# Nanobody design against a Massilia head-tail adaptor protein

Target, the head-tail adaptor protein from Massilia: MMNDRITLQRREAGEDRIGQPTQTWVDLAAVWAHVKFQTGAEAIRANAETSVVKASIRIRARQDVDAGMRAKFKTWLFEIKAPPLPDDRDPRFMFLVCEAVK

Starting nanobody (numbered sequentially, like the target): QVQLVESGGGLVQAGGSLRLSCAASGNLFRLKVLGWYRQTPGSQRELVATINVGRRSPAGNTNYVDSVKGRFTISGDNAKNTVYLQMSSLKPEDTAVYYCNLLDFDSDSFGWGAYWGQGTQVTVSS

The two are predicted to dock like this:
């Protein structure tokens, strides 16, 4: 079920008024998704730290998403931690593995 | 639980070749990203190459850092849960500890975890 709305963001390089390099986040796309937060049991099985909020996000497959990009969902801001994983049961979709940014 | 075993490191002359292997064992899910990272003392661990490994796609999608493109090749054997890094035209600046990394994803529960090997030393002499 893809009932969640997320905004994908990418980093864009630039300069401020005095010529110093900057990095800004720009919206790439708003897409439908299935957002699922990782539970404590799944975190323990994965040997992950339970203090970090993790999620996986299923979206329709696209080629312009990569590790280091972000996904906004409600008040959450997630960093995409790995290259997208094609869903091998249904190649029209892919998964984003994410950690919340503070 | 999940274990990663690296092998194939060692000492090699500049211009030479090495093949690293990383075998993953334990209760693994169907979708995996396997990769190699490297680290020199005093530096951050650097991505070298990754490969997406699914049950239907043994070739998978690969990614390389620019400094190794054309010299290193990552490949996988999904049946053995093993990833290889073929390194050729080695340079002294390739000297580092090489770490295997596994991202293991369960498409049914959406759970995921990340695992690291203990590393294997690669030393390239001039």
């Amino acid at each position: 079920m893809m009932n969640d709305r997320i905004t994908l963001q990418r980093r864009e390089a630039g300069e401020d008024r005095i010529g110093q390099p900057t990095q800004t986040w720009v919206d790439l796309a708003a897409v439908w998704a299935h957002v699922k937060f990782q539970t404590g049991a799944e975190a323990i099985r994965a040997n992950a730290e339970t203090s970090v909020v993790k999620a996986s996000i299923r979206i329709r497959a696209r080629q312009d998403v990569d590790a280091g990009m972000r996904a906004k969902f409600k008040t959450w801001l997630f960093e995409i931690k790995a290259p997208p994983l094609p869903d091998d049961r249904d190649p029209r979709f892919m998964f984003l593995v994410c950690e919340a940014v503070k | 639980q999940v274990q990663l075993v690296e092998s194939g490191g060692g000492l090699v002359q500049a211009g030479g070749s090495l093949r690293l292997s990383c075998a993953a064992s334990g209760n693994l899910f169907r979708l995996k990203v396997l990769g190699w990272y490297r680290q020199t003392p005093g530096s951050q661990r650097e991505l070298v190459a990754t490969i997406n490994v699914g049950r239907r796609s043994p070739a998978g999608n690969t990614n390389y850092v620019d400094s190794v493109k054309g010299r290193f090749t990552i490949s996988g054997d999904n049946a053995k849960n093993t990833v290889y890094l073929q390194m050729s035209s080695l340079k002294p600046e390739d000297t580092a500890v090489y770490y295997c990394n596994l991202l293991d994803f369960d498409s049914d529960s959406f759970g995921w975890g990340a695992y690291w090997g203990q590393g294997t030393q690669v030393t390239v002499s001039s």

Nothing here is measured: all structures and effects on binding are model predictions.

## Candidate 1

Asp108Asn + Phe110Pro, in CDR3, is predicted to weaken binding greatly. In the parent sequence, Asp108 forms a salt bridge with target Arg89, while Phe110 lies against target His34, Lys36, Ser56, Arg58 and Phe95 and hydrogen-bonds to Ser56 through its backbone. The candidate cannot be placed reliably, plausibly because it gives up a charge, an aromatic ring and a backbone NH together.

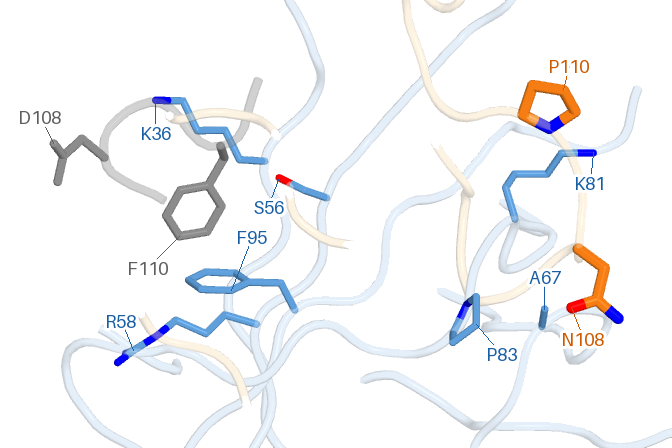
Phe110Pro + Asp108Asn overlaid on the parent's pose near target Lys36, Ser56, Arg58 and Phe95, with old side chains gray, new ones orange and target residues blue. In every panel, a dashed line is a polar contact in that particular model; a bond that most other predictions lack is treated as absent in the text.

## Candidate 2

Phe29Pro + Leu31Thr, in CDR1, leaves predicted binding about unchanged and is not kept. Position 29 loses target Arg45, position 31 loses target Asp88 and Phe95, and binder Phe110 loses some packing. Binder Leu47 gains target Pro83, which may compensate.

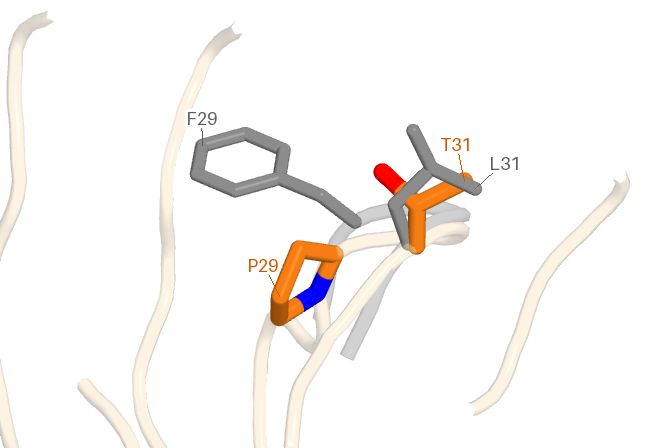
Leu31Thr + Phe29Pro, with the old binder overlaid on the new pose and no target residue near enough to draw.

## Candidate 3

Asn27Phe + Phe105Arg is predicted to weaken binding sharply, and no dependable pose emerges. Asn27 in CDR1 only grazes target Arg45, whereas Phe105 in CDR3 covers target Ser56, Leu85, Phe95 and Val97. That largely hydrophobic patch probably suits a charged arginine poorly.

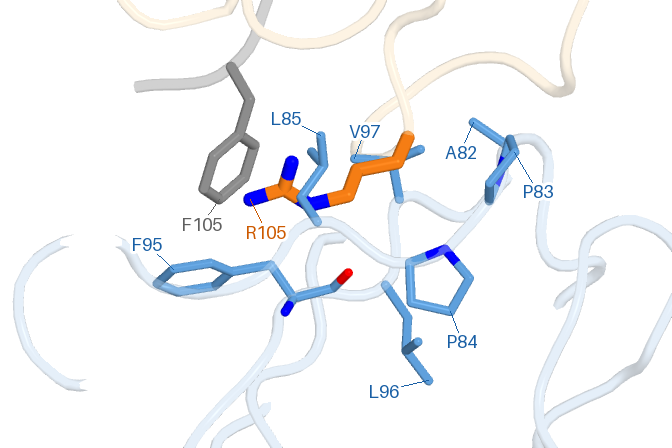
Phe105Arg overlaid on the parent's pose near target Leu85, Phe95 and Val97.

## Candidate 4

With Thr50Ile + Arg55Leu in CDR2, the model predicts much weaker binding. Thr50 brushes target Pro83 and Arg55 rests against target Asp88 in the parent, but the candidate's placement is uncertain. Removing a positive charge beside that aspartate may contribute.

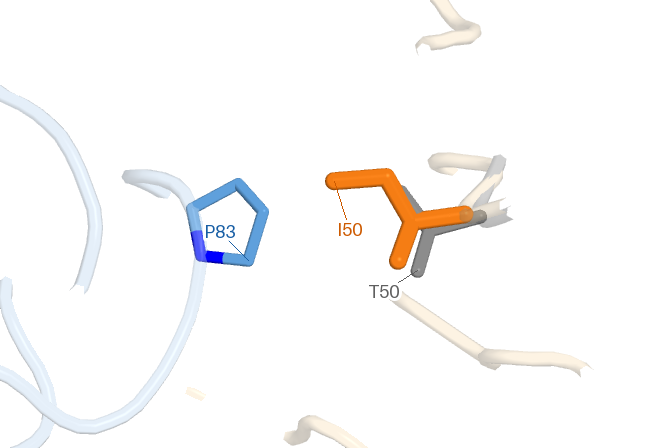
Thr50Ile overlaid on the parent's pose beside target Pro83.

## Candidate 5

Leu31Asn + Phe110Trp is predicted to strengthen binding and becomes the parent sequence. Trp110 keeps the phenylalanine's contacts with target His34, Lys36, Ser56, Arg58 and Phe95, backbone hydrogen bond included. Asn31 gives up the leucine's packing, and binder Ser107 loses target Phe95. The larger indole may cover this strand surface better, though its contribution is not isolated.

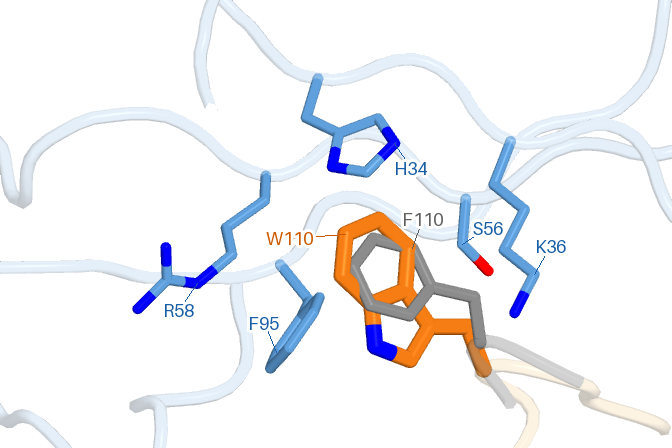
Phe110Trp among target His34, Lys36, Ser56, Arg58 and Phe95.

## Candidate 6

Asn52Val + Pro58Gly, in CDR2, is predicted to strengthen binding, so both substitutions join the parent sequence. Asn52 lightly touches target Leu85 and Pro86; valine extends that light contact to Pro83 and Pro84. Binder position 58 has no lasting contact either way. Binder Val33 gains target Ala82 and Pro83, while binder Arg55 loses a salt bridge to target Asp88. A closer fit to this nonpolar loop may explain the gain.

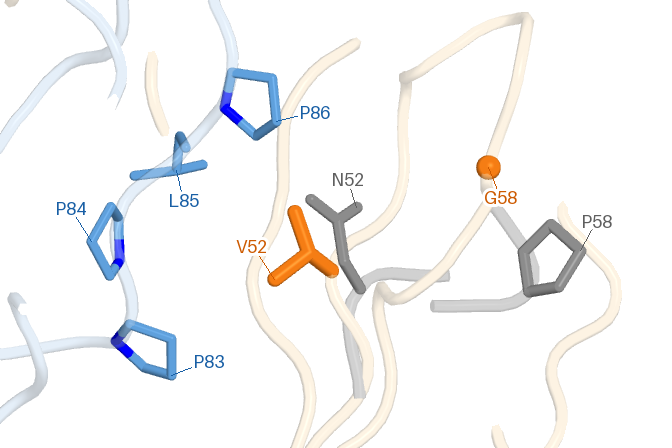
Asn52Val + Pro58Gly near target Pro83, Pro84, Leu85 and Pro86.

## Candidate 7

Phe29Tyr + Ser109Asp is predicted to weaken binding severely. The parent's Phe29 meets target Arg45, and the backbone of Ser109 in CDR3 hydrogen-bonds to target Lys36. An aspartate might seem suited to that lysine, but the candidate has no reliable pose and the cause is unclear.

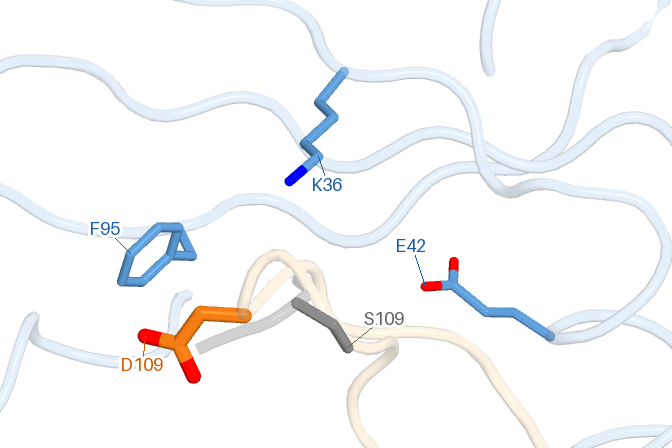
Ser109Asp overlaid on the parent's pose near target Lys36, Glu42 and Phe95.

## Candidate 8

For Ser109Thr + Tyr115Lys, both in CDR3, the prediction is weaker binding. Threonine keeps the backbone bond to target Lys36, but lysine loses the tyrosine's hydrogen bond to the backbone of target Ala46. Binder Val33 and Leu103 also lose packing against the target loop around Ala82. The missing tyrosine is a plausible cause.

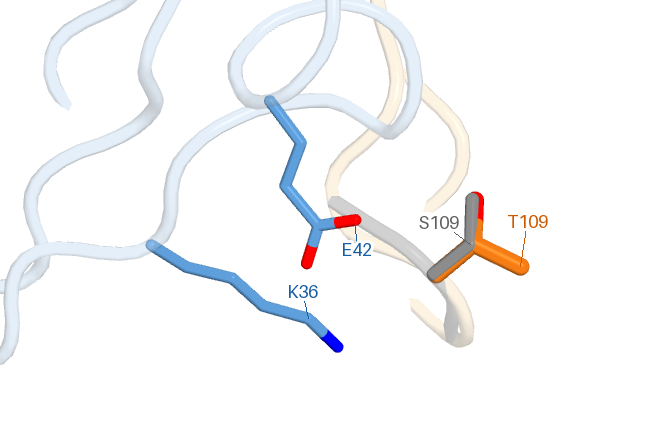
Ser109Thr near target Lys36 and Glu42.

## Candidate 9

Phe29Asn + Gly111Leu is predicted to weaken binding. Leucine in CDR3 packs against target Gln38, which glycine only skims, while Asn29 lets go of target Arg45. Since candidate 2 tolerates losing that arginine contact, the contacts alone do not explain the decline.

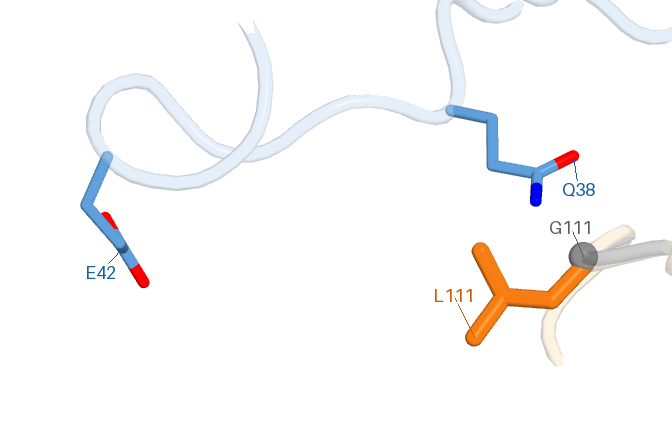
Gly111Leu near target Gln38 and Glu42.

## Candidate 10

Val52Ile + Asp108Asn is also predicted to weaken binding. The salt bridge to target Arg89 becomes a hydrogen bond, and Ile52 no longer reaches target Pro86. Binder Val33 loses target Pro83 and Leu85, and binder Leu103 loses target Ala82. Both the missing charge and the extra bulk could matter.

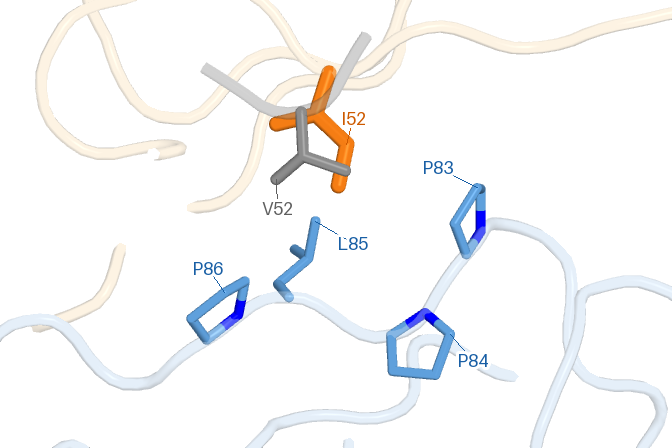
Val52Ile beside target Pro83, Pro84, Leu85 and Pro86.

## Candidate 11

Phe29Leu + Tyr115His brings a large predicted weakening of binding. The replaced rings contact neighbouring target residues, Arg45 and Ala46, and the candidate's pose is unresolved. The shorter histidine may be unable to reproduce the tyrosine's hydrogen bond.

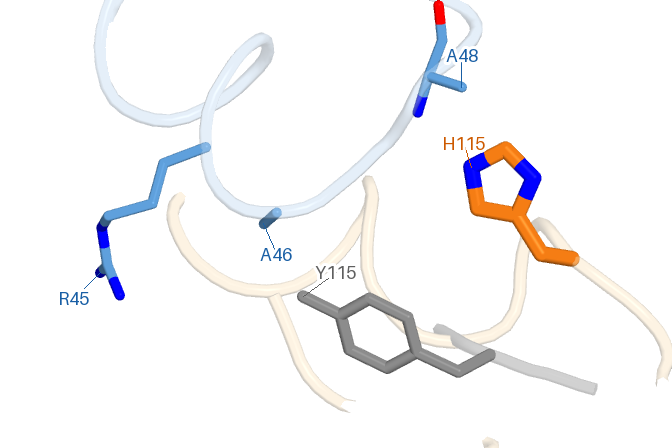
Tyr115His overlaid on the parent's pose near target Arg45, Ala46 and Ala48.

## Candidate 12

Arg30Asn + Tyr115Ile is predicted to weaken binding substantially. Arg30 in CDR1 has only a faint contact with target Asp88 in the parent. Neither replacement holds onto the target, and the binder shifts. Isoleucine cannot replace the tyrosine's hydrogen bond to target Ala46, again suggesting a role for that residue.

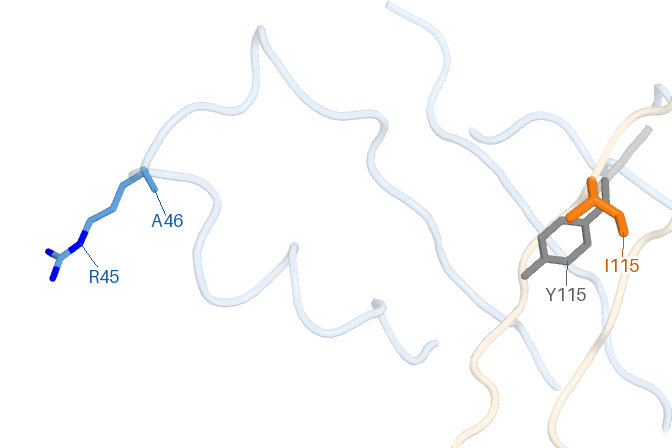
Tyr115Ile near target Arg45 and Ala46.

## Candidate 13

Ser109Thr + Gly113Tyr, in CDR3, makes little predicted difference to binding, and the parent sequence stays. The bond from position 109 to target Lys36 fades to a light touch, and position 113 trades marginal contacts with target Ala46 and Lys54 for one with Gln38. Binder Trp112 gains a hydrogen bond to the backbone of target Cys98, while binder Leu103 loses target Ala82. These changes may cancel.

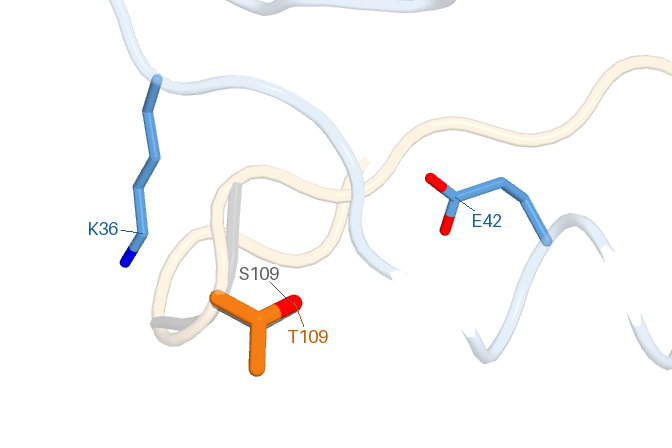
Ser109Thr beside target Lys36 and Glu42.

## Candidate 14

Lys32Asn + Arg55Phe + Phe105Ile is predicted to weaken binding greatly. Positions 32 in CDR1 and 55 in CDR2 lose their slight contacts with target Leu85 and Asp88, respectively. Ile105 keeps target Phe95 and Val97 and adds Ser56 and Leu85, but in a different binding pose. Hydrophobic contact there does not appear sufficient to preserve the parent's fit.

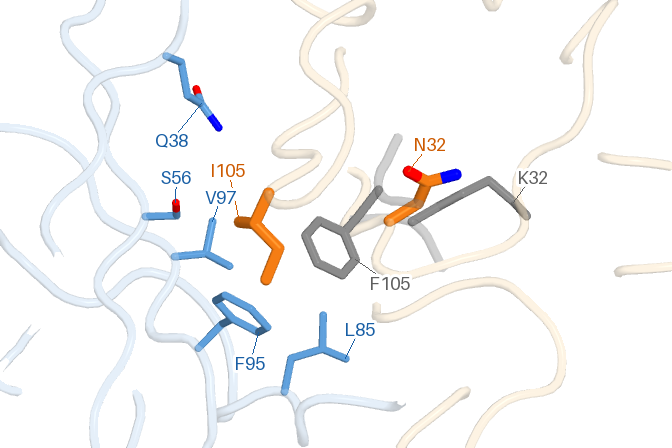
Phe105Ile + Lys32Asn near target Ser56, Leu85, Phe95 and Val97, with the old binder overlaid on the new pose.

## Candidate 15

With Asn31Leu + Trp112Pro, binding is predicted to weaken drastically. In the parent, Trp112 in CDR3 lies against target Lys54, Lys81, Val97, Cys98 and Glu99 and hydrogen-bonds with target Gln38 and Ala55. Proline merely grazes target Ala46, and the pose moves. Leu31 replaces the asparagine's hydrogen bond to target Asp88 with a backbone one and packs against Pro86 and Asp88. Other contacts reshuffle, but losing the tryptophan probably dominates.

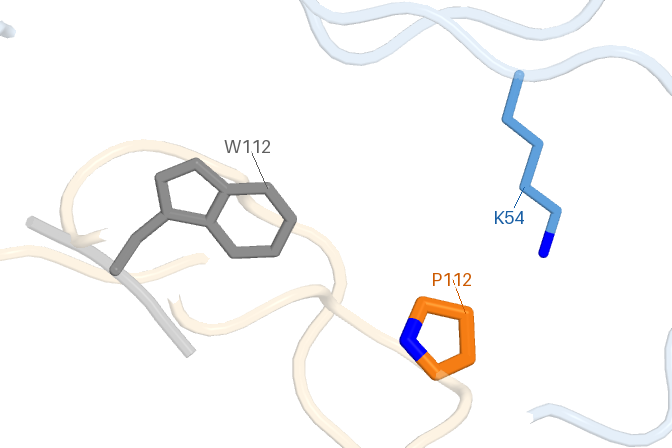
Trp112Pro near target Lys54, with the old binder overlaid on the new pose.

## Candidate 16

Phe105Leu + Asp108Ala is predicted to weaken binding heavily, leaving no trustworthy pose. It removes both the ring against target Phe95 and Val97 and the charge paired with target Arg89. Either loss could be responsible.

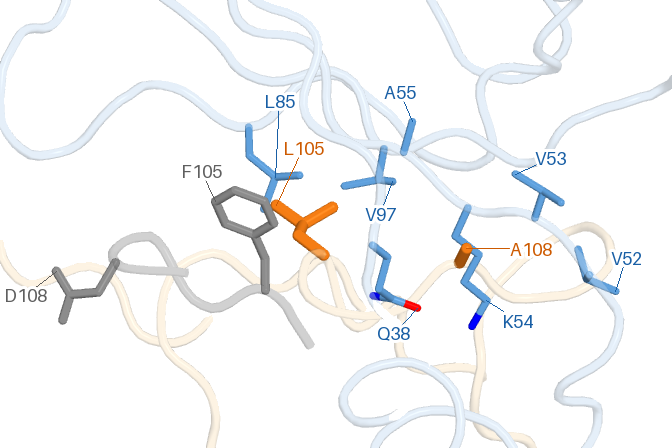
Phe105Leu + Asp108Ala overlaid on the parent's pose near target Lys54, Leu85 and Val97.

## Candidate 17

Asn31Leu + Leu103Ile + Gly113Tyr is predicted to strengthen binding and is carried forward. Leu31 exchanges a hydrogen bond to target Asp88 for packing against Leu85. Ile103 in CDR3 keeps target Ala82 but loses Val97, and Tyr113 skims target Gln38 and Lys54. Binder Val33 loses target Ala82, and binder Ser109 loses its bond to target Lys36. As in candidate 13, Trp112 gains a bond to target Cys98, so Tyr113 may help position it, although no single substitution can be credited.

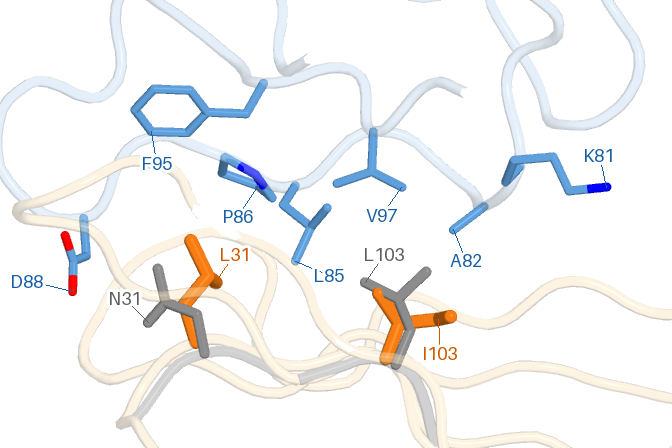
Leu103Ile + Asn31Leu near target Ala82, Leu85, Asp88 and Val97.

## The resulting design

Candidate 17 is the best overall, with a confidently modelled interface and much stronger predicted binding than the start. It carries Asn52Val + Pro58Gly + Leu103Ile + Phe110Trp + Gly113Tyr, with position 31 back to leucine.

Final sequence: QVQLVESGGGLVQAGGSLRLSCAASGNLFRLKVLGWYRQTPGSQRELVATIVVGRRSGAGNTNYVDSVKGRFTISGDNAKNTVYLQMSSLKPEDTAVYYCNLIDFDSDSWGWYAYWGQGTQVTVSS

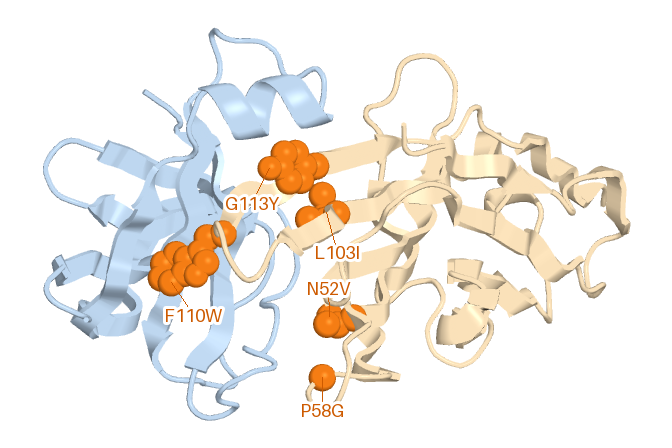
The whole final complex, with the target pale blue, the binder pale orange and side chains that differ from the start as orange spheres.

## What this target wants

The predictions favor an aromatic CDR3 against the target's strands: tryptophan at 110 over target His34, Lys36, Ser56, Arg58 and Phe95; tryptophan at 112 between target Lys54, Lys81, Val97 and Glu99, with hydrogen bonds to the target backbone; and phenylalanine at 105 on target Phe95 and Val97. They also favor aspartate at 108, paired with target Arg89. The target's nonpolar loop from Ala82 to Pro86 suits modest, mostly aliphatic side chains, here binder Leu31, Val33, Thr50, Val52 and Ile103.

The predictions argue against proline at binder positions 110 or 112, a nonaromatic residue at 105 and a neutral one at 108. Every candidate replacing binder Arg55 or Tyr115 also fares worse, though neither is a main contact in the final model. Because substitutions always come in combination, these preferences for individual positions remain inferences.